# Designing a minibinder against ribosomal protein uS11

The target is small ribosomal subunit protein uS11 from Verrucomicrobiota incertae sedis, possibly a single domain of it: MVKGKRVERGFCYITLSFNNTIVSFTDLSGNVISWSSSGKCGFRGSKKCTSYAAQLVVKDASKKALSLGLKNVDIRISGPGSGRDSAIKSVYLEGINIISIRDVTGVPFGGCRPKKQRRV

The starting design is a 69-residue minibinder: ERDRRIRELISDLRDNMRVIEILIREAERLRDSGDEEDIRLRRRALKSIRNVTRNILRLARELIRELLA

In silico complex, binder last:
Amino acid sequence: MVKGKRVERGFCYITLSFNNTIVSFTDLSGNVISWSSSGKCGFRGSKKCTSYAAQLVVKDASKKALSLGLKNVDIRISGPGSGRDSAIKSVYLEGINIISIRDVTGVPFGGCRPKKQRRV
Amino acid sequence: ERDRRIRELISDLRDNMRVIEILIREAERLRDSGDEEDIRLRRRALKSIRNVTRNILRLARELIRELLA
């Protein structure tokens, strides 16, 4: 019995900031199957936080996702826009089909849902 | 509310149309290449264009439904 799971459809989260780029591929349940960042790819400082860094981070993250069979993604992208087109293009260049895109820029800081302030 | 939902649909449509533009430019750049890798990449771009176009149509129908309600 084969227990390996192929992940053919998932999400691609792209977060762009001034001096960091983070790319995560997930399955439809949101479990991360692969990720990378500009720091993980060896970038330092802010000089390569735009188009070039975005390309390399996407390329790095996608290789593991592709080995698991990922073929189709819905993109969730956020952050200042200088590397957005490059990141999107890089997903396509790696052989991943883009199903849709959604800009989630402006999500409240913390990445967490707003919590009730009940702790004293 | 409905006005905020309409704005979100318009924003989503715009983003997906941007992806179509990027993919079309890529398909055009690779149009004349005889390299096998470029031919495969162009074919994938066309496949992605079809997928995103279906999503654009779905979003547009949803937007029309909201505007007529």
């Amino acid at each position: 019995m084969v227990k390996g799971k192929r992940v053919e459809r998932g999400f691609c989260y792209i977060t762009l900031s001034f001096n960091n780029t983070i790319v995560s591929f997930t399955d439809l349940s949101g479990n991360v199957i692969s990720w990378s960042s500009s720091g993980k790819c060896g970038f330092r400082g802010s000089k390569k936080c735009t188009s070039y860094a975005a390309q390399l981070v996407v390329k790095d993250a996608s290789k593991k996702a592709l080995s698991l069979g990922l073929k189709n993604v819905d993109i969730r992208i956020s952050g200042p826009g200088s590397g957005r087109d490059s990141a999107i293009k890089s997903v396509y260049l790696e052989g991943i089909n883009i199903i849709s895109i959604r800009d989630v820029t402006g999500v409240p800081f913390g990445g967490c849902r707003p919590k009730k302030q009940r702790r004293v | 509310e409905r006005d905020r939902r309409i704005r979100e649909l318009i924003s989503d449509l715009r983003d997906n149309m941007r992806v179509i533009e990027i993919l079309i430019r890529e398909a055009e750049r690779l149009r004349d290449s005889g390299d096998e890798e470029d031919i495969r990449l162009r074919r994938r771009a066309l496949k992605s264009i079809r997928n995103v176009t279906r999503n654009i149509l779905r979003l547009a129908r949803e937007l029309i439904r909201e505007l007529l309600a």

The site on the target runs from a helix bearing R84, D85, I88, K89, Y92 and L93, through a loop from G95 to S100, into a strand bearing I101, R102 and D103. The binder meets it with two helices. Residues numbered above 69 always belong to the target, and lower numbers here belong to the binder.

All structures and binding outcomes below are computed predictions, not laboratory measurements. Each step alters the parent, meaning the best design so far, and is compared with it.

## Around the target's Y92 and I98

Problem 1. Which better describes the predicted E26→M variant, changed in helix 1: a stronger binder than the parent, or a weaker one?

Solution. A weaker one. E26 lies against the target's K89 and Y92 and forms a salt bridge with K89. Methionine keeps a long side chain but has no charge, and the model can no longer place the binder reliably. The lost charge pairing is a plausible cause. E26 stays.

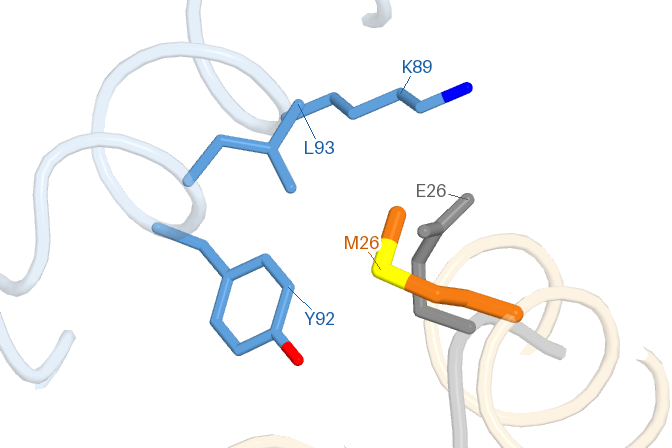
E26→M near target K89, Y92 and L93, with the old side chain in gray, the new one in orange and target residues in blue. These views use one predicted model apiece and draw its polar contacts as dashes; the description keeps to bonds found in a majority of the models.

Problem 2. Predict the consequence of L23→M + E26→T, both in helix 1, for target engagement.

Solution. Probably weaker engagement. L23 normally rests against the target's Y92. Methionine is more flexible than leucine, while threonine is too short and neutral to replace glutamate's pairing with K89. The modelled placement is again uncertain, and the two effects cannot be separated. Both changes are dropped.

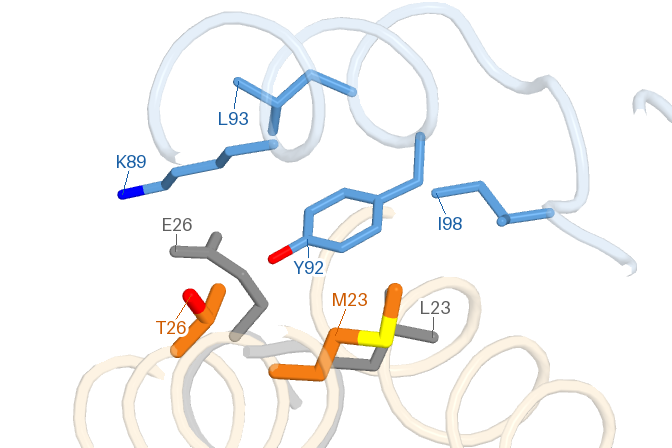
L23→M + E26→T near target K89, Y92, L93 and I98.

Problem 3. How would V52→Y, in helix 2, alter the modelled interaction with the target?

Solution. It would weaken it. V52 makes a compact nonpolar contact with the target's I98. With tyrosine, no dependable arrangement of the complex emerges, perhaps because the ring needs more room than this spot offers. V52 stays.

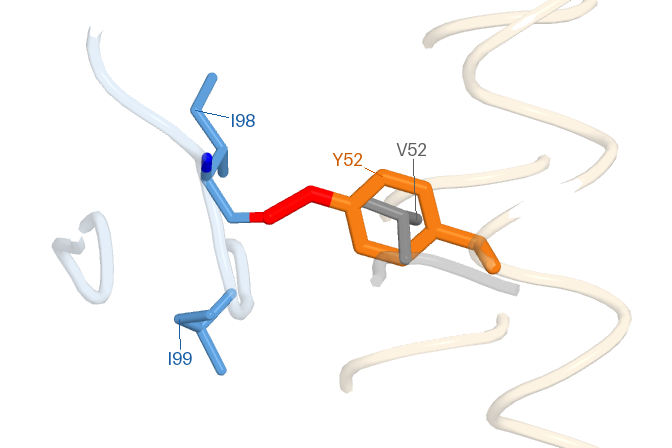
V52→Y near target I98 and I99.

## The target's loop and the flanks of helix 1

Problem 4. Could you say whether R44→L, in helix 2, is favourable for predicted binding?

Solution. Yes, highly favourable. Arginine contacts only the target's G95, whereas leucine nestles against Y92, G95, I96 and N97. The binder's N51 also gains a hydrogen bond to N97. A branched nonpolar side chain appears to fit the junction of target helix and loop much better than a long charged one. This variant becomes the parent.

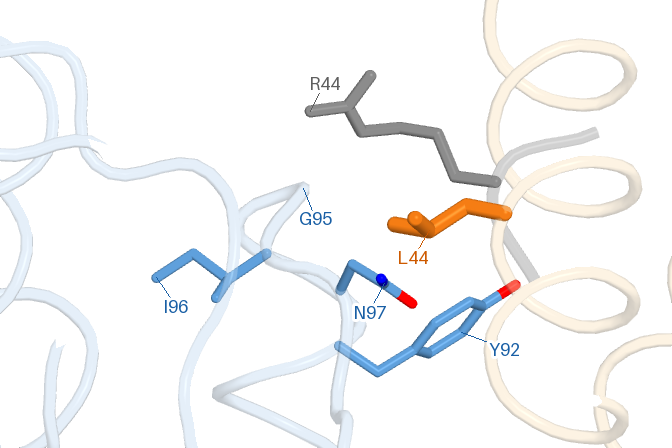
R44→L beside target Y92, G95, I96 and N97.

Problem 5. Is the S11→N variant, changed in helix 1, expected to outperform the parent at binding?

Solution. No, they are predicted to perform alike. Neither small polar residue keeps a consistent contact with the target, so there is little to gain or lose. S11 stays.

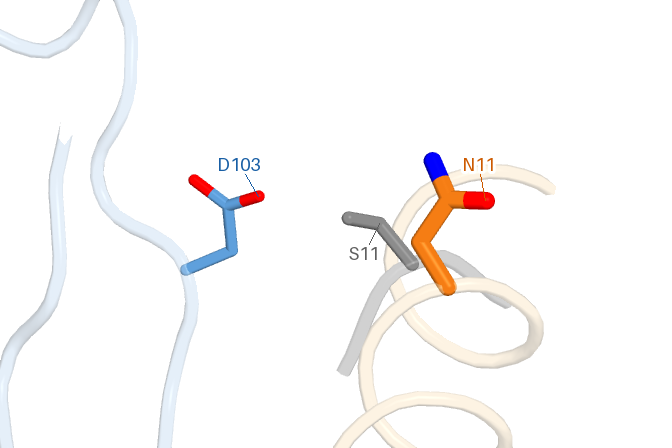
S11→N with target D103.

Problem 6. Tell me whether R29→F + L30→V, both in helix 1, leaves predicted binding better or worse than the parent's.

Solution. Much worse. In the parent, R29 only grazes the target's L93, and L30 only grazes Y92. Exchanging a charge for an aromatic ring and shortening the leucine leaves the binder's position unresolved. Such faint contacts do not explain so large a loss, and neither change can be singled out. Both are dropped.

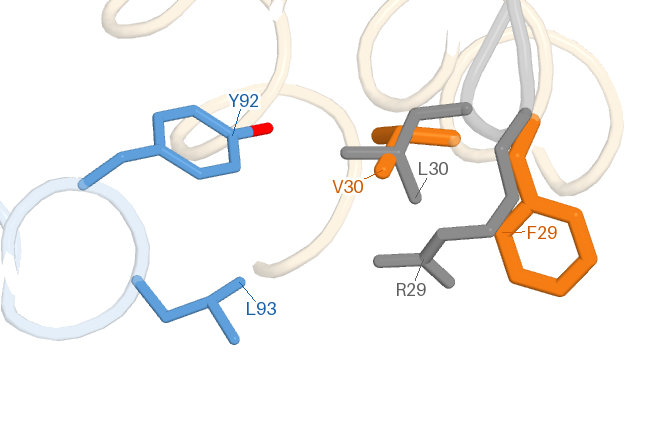
R29→F + L30→V near target Y92 and L93.

Problem 7. Which better describes the predicted L30→R variant: a stronger binder than the parent, or a weaker one?

Solution. A stronger one. Leucine brushes the target's Y92, and arginine brushes both Y92 and L93. The binder's R29 also comes near the like-charged K89, which would not normally help. Arginine may suit this edge of the interface, but the contacts leave the gain unexplained. L30→R joins R44→L in the new parent.

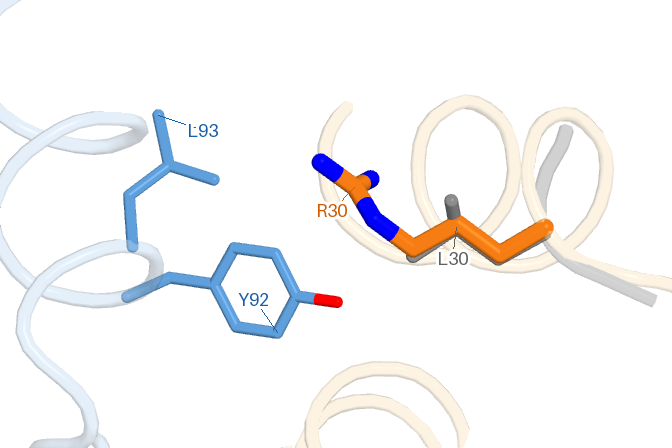
L30→R near target Y92 and L93, with the old binder laid onto the new pose.

## Polar and nonpolar contacts across the site

Problem 8. Predict the consequence of D15→S, in helix 1, for target engagement.

Solution. Probably no change in engagement. In this parent, D15 forms a salt bridge with the target's R84 but sits near the negative D103. Serine gives up both attraction and repulsion, and only skims R84, I101 and D103. Meanwhile the binder's D12 gains contact with R102 and a hydrogen bond to the D103 backbone. These effects may cancel. D15 stays.

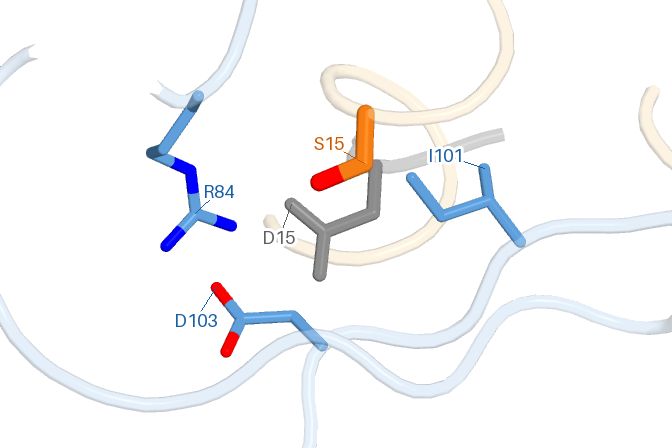
D15→S near target R84, I101 and D103.

Problem 9. How would L44→H, in helix 2, alter the modelled interaction?

Solution. It would weaken it sharply. Histidine keeps contact with the target's Y92 and G95 and hydrogen-bonds to N97, but loses leucine's contact with I96. The binder's S48 and N51 both lose hydrogen bonds to N97, although D12 gains a salt bridge with R102. The polar ring seems to fit the loop poorly and disturb its neighbours. L44 stays.

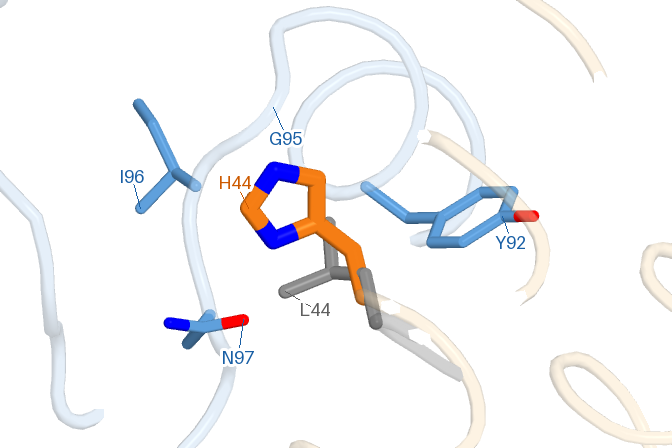
L44→H beside target Y92, G95, I96 and N97.

Problem 10. Is I22→Q, in helix 1, a favourable change for predicted binding?

Solution. No, unfavourable. I22 lies across the target's D85, I88 and K89. Glutamine holds on to D85 and hydrogen-bonds to its backbone, but lets go of the other two. Even with a new contact between the binder's V52 and target I101, the polar bond apparently cannot repay the lost nonpolar packing. I22 stays.

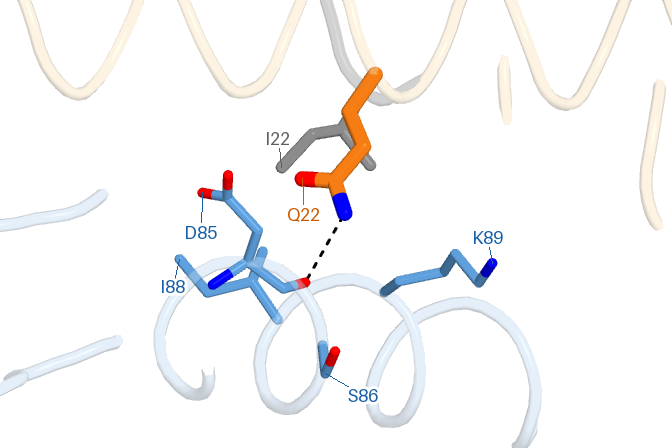
I22→Q near target D85, S86, I88 and K89.

Problem 11. Is the E1→K variant, changed at the binder's N-terminus, expected to outperform the parent?

Solution. No, their predicted binding is about equal. The charge reverses, but neither residue has a lasting contact with the target, which probably explains the indifference. E1 stays.

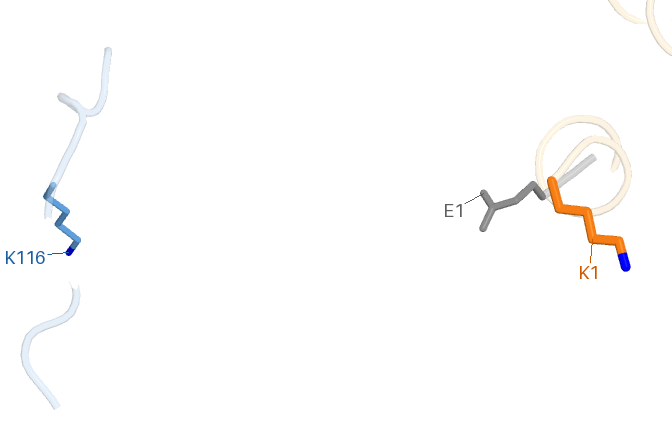
E1→K with target K116.

## Helix 2 along the target's loop

Problem 12. Tell me whether N51→D + N55→H, both in helix 2, leaves predicted binding better or worse.

Solution. Better. Aspartate keeps asparagine's hydrogen bond to the target's N97 and its contact with I99, and histidine rests against S100 as its predecessor does. The new feature is a backbone hydrogen bond between the binder's S48 and N97. The helix may sit more snugly along the loop, though neither change can take the credit alone. Both are carried forward into the new parent.

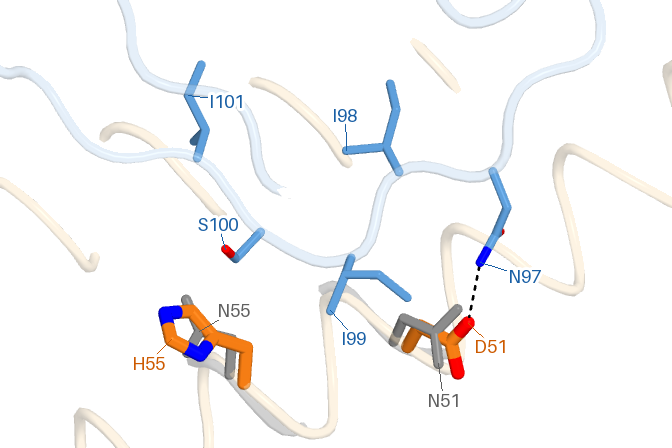
N51→D + N55→H along target N97, I98, I99, S100 and I101.

Problem 13. Which better describes the predicted D12→G + L44→Y variant, changed in both helices: a stronger binder than the parent, or a weaker one?

Solution. A weaker one. D12 forms a salt bridge with the target's R102 in this parent, and glycine, which also tends to loosen helices, has no stable contact there. Tyrosine at 44 reaches Y92 and G95 but misses leucine's contacts with I96 and N97. Either loss could matter. Both changes are dropped.

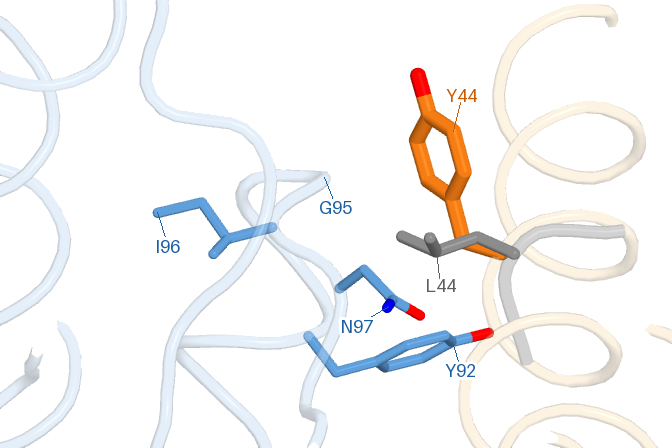
L44→Y beside target Y92, G95, I96 and N97.

Problem 14. Predict the consequence of E8→K + V52→K, one in each helix, for target engagement.

Solution. Probably far weaker engagement. K8 hydrogen-bonds to the target's D103 backbone, where E8 has no regular partner. K52 bonds to the I99 backbone but abandons valine's contact with I98. Other nonpolar contacts vanish too: binder V19 with I98, I22 with I88, and L44 with I96. As with tyrosine, a larger residue at 52 may unseat the interface, although K8's share is unknown. Neither change is kept.

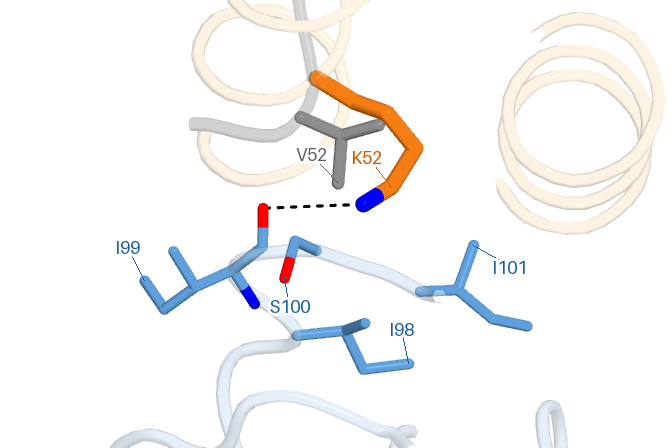
V52→K near target I98, I99, S100 and I101.

Problem 15. How would S48→T, in helix 2, alter the modelled interaction?

Solution. It likely wouldn't change it. Threonine retains serine's hydroxyl group and its hydrogen bonding with the target's N97. It trades a hydrogen bond to the I98 backbone for packing against I98, seemingly an even exchange. S48 stays.

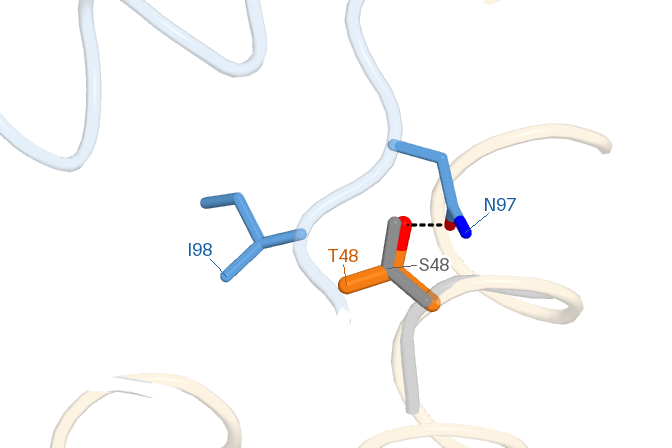
S48→T beside target N97 and I98.

Problem 16. Could you say whether L44→F, in helix 2, is favourable for predicted binding?

Solution. No, unfavourable. Like tyrosine, phenylalanine meets the target's Y92 and G95 while losing I96 and N97. Being nonpolar is evidently not enough. Of the residues tried here, only leucine contacts I96, which suggests that its branched shape matters. L44 stays.

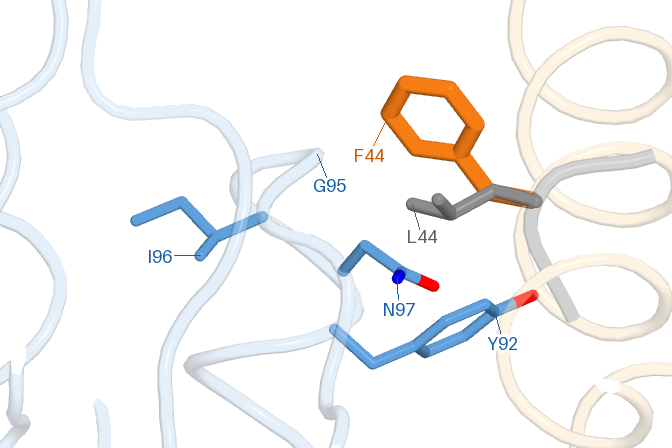
L44→F beside target Y92, G95, I96 and N97.

## Facing the target's I101 and Y92

Problem 17. Is the N16→V variant, changed in helix 1, expected to outperform the parent?

Solution. No, it is predicted to underperform by a wide margin. N16 both leans on the target's I101 and hydrogen-bonds to its backbone. Valine keeps the contact but cannot make that bond, probably leaving a backbone group without its partner. The binder's R29 no longer sits near the like-charged K89, but this does not rescue the design. N16 stays.

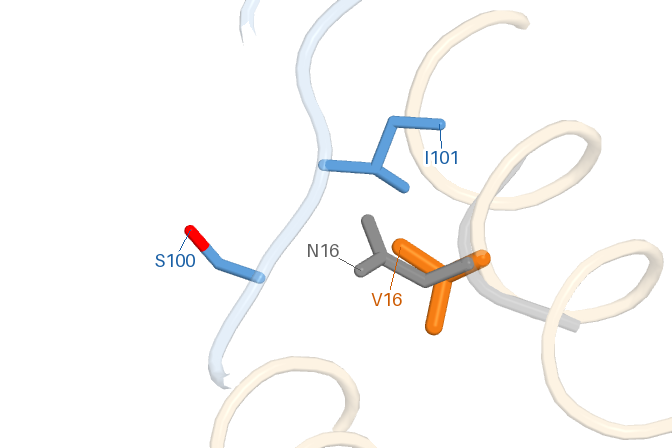
N16→V near target S100 and I101.

Problem 18. Tell me whether R42→F, in helix 2, leaves predicted binding better or worse.

Solution. Neither; modelled binding looks about equal. Arginine and phenylalanine each make only glancing contact with the target's Y92, so the ring seems to add little. The binder's V19 loses its contact with I98 at no evident cost. R42 stays.

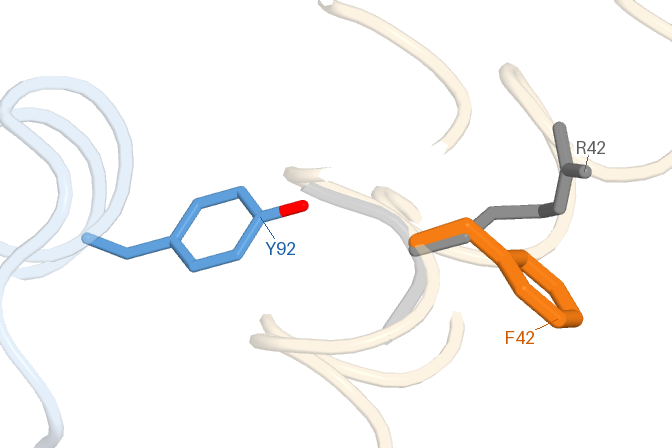
R42→F near target Y92.

Problem 19. Which better describes the predicted N16→I variant: a stronger binder than the parent, or a weaker one?

Solution. A much weaker one. Isoleucine loses the hydrogen bond to the target's I101 backbone and, though larger than valine, scarcely reaches I101. Both nonpolar replacements point to the asparagine amide as the likely anchor. N16 stays.

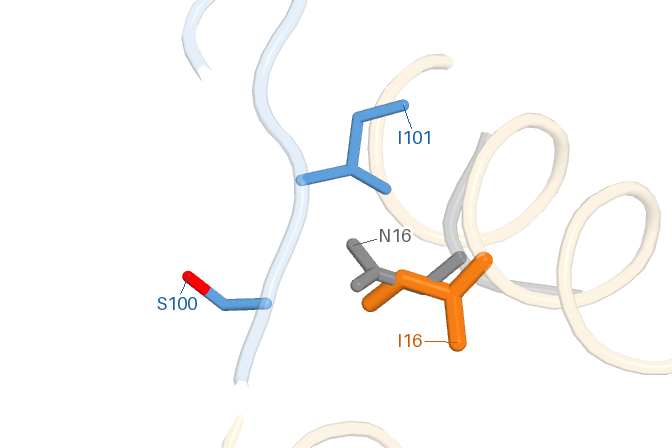
N16→I near target S100 and I101.

## What this target wants from a binder

The best design overall comes from step 12 and carries L30→R + R44→L + N51→D + N55→H. It is predicted to bind far better than the start, with a confidently modelled interface.

Its sequence is: ERDRRIRELISDLRDNMRVIEILIREAERRRDSGDEEDIRLRRLALKSIRDVTRHILRLARELIRELLA

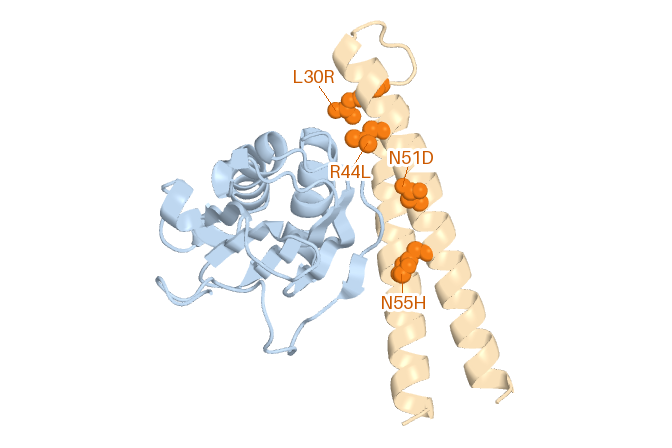
The whole final complex, with the target in pale blue, the binder in pale orange and the side chains that differ from the start as orange spheres.

The predictions favour a close-fitting nonpolar centre. Leucine at binder position 44, the largest gain, spans the target's Y92, G95, I96 and N97. Isoleucine at 22 covers I88 and its neighbours, and a compact valine at 52 meets I98. Binder V19 adds contacts with I88, I98 and I101, while L23, L41 and A45 surround Y92.

Around that centre, they favour well-placed polar groups: asparagine at 16 for the target's I101 backbone, serine or threonine at 48 for N97, and D51 together with H55 along the loop. Glutamate is preferred at 26, although its salt bridge with K89 is absent from the final model. Arginine helps at 30 for unclear reasons. Binder D12, D15 and R18 pair with target R102, R84 and D85, though D15 appears dispensable. Positions 1, 11 and 42 also tolerate the replacements tried.

The predictions disfavour rings or arginine at 44, long or bulky residues at 52, glutamine at 22, nonpolar residues at 16, and the combination of F29 with V30. Against this target, a new hydrogen bond is not expected to make up for losing close nonpolar packing across several residues.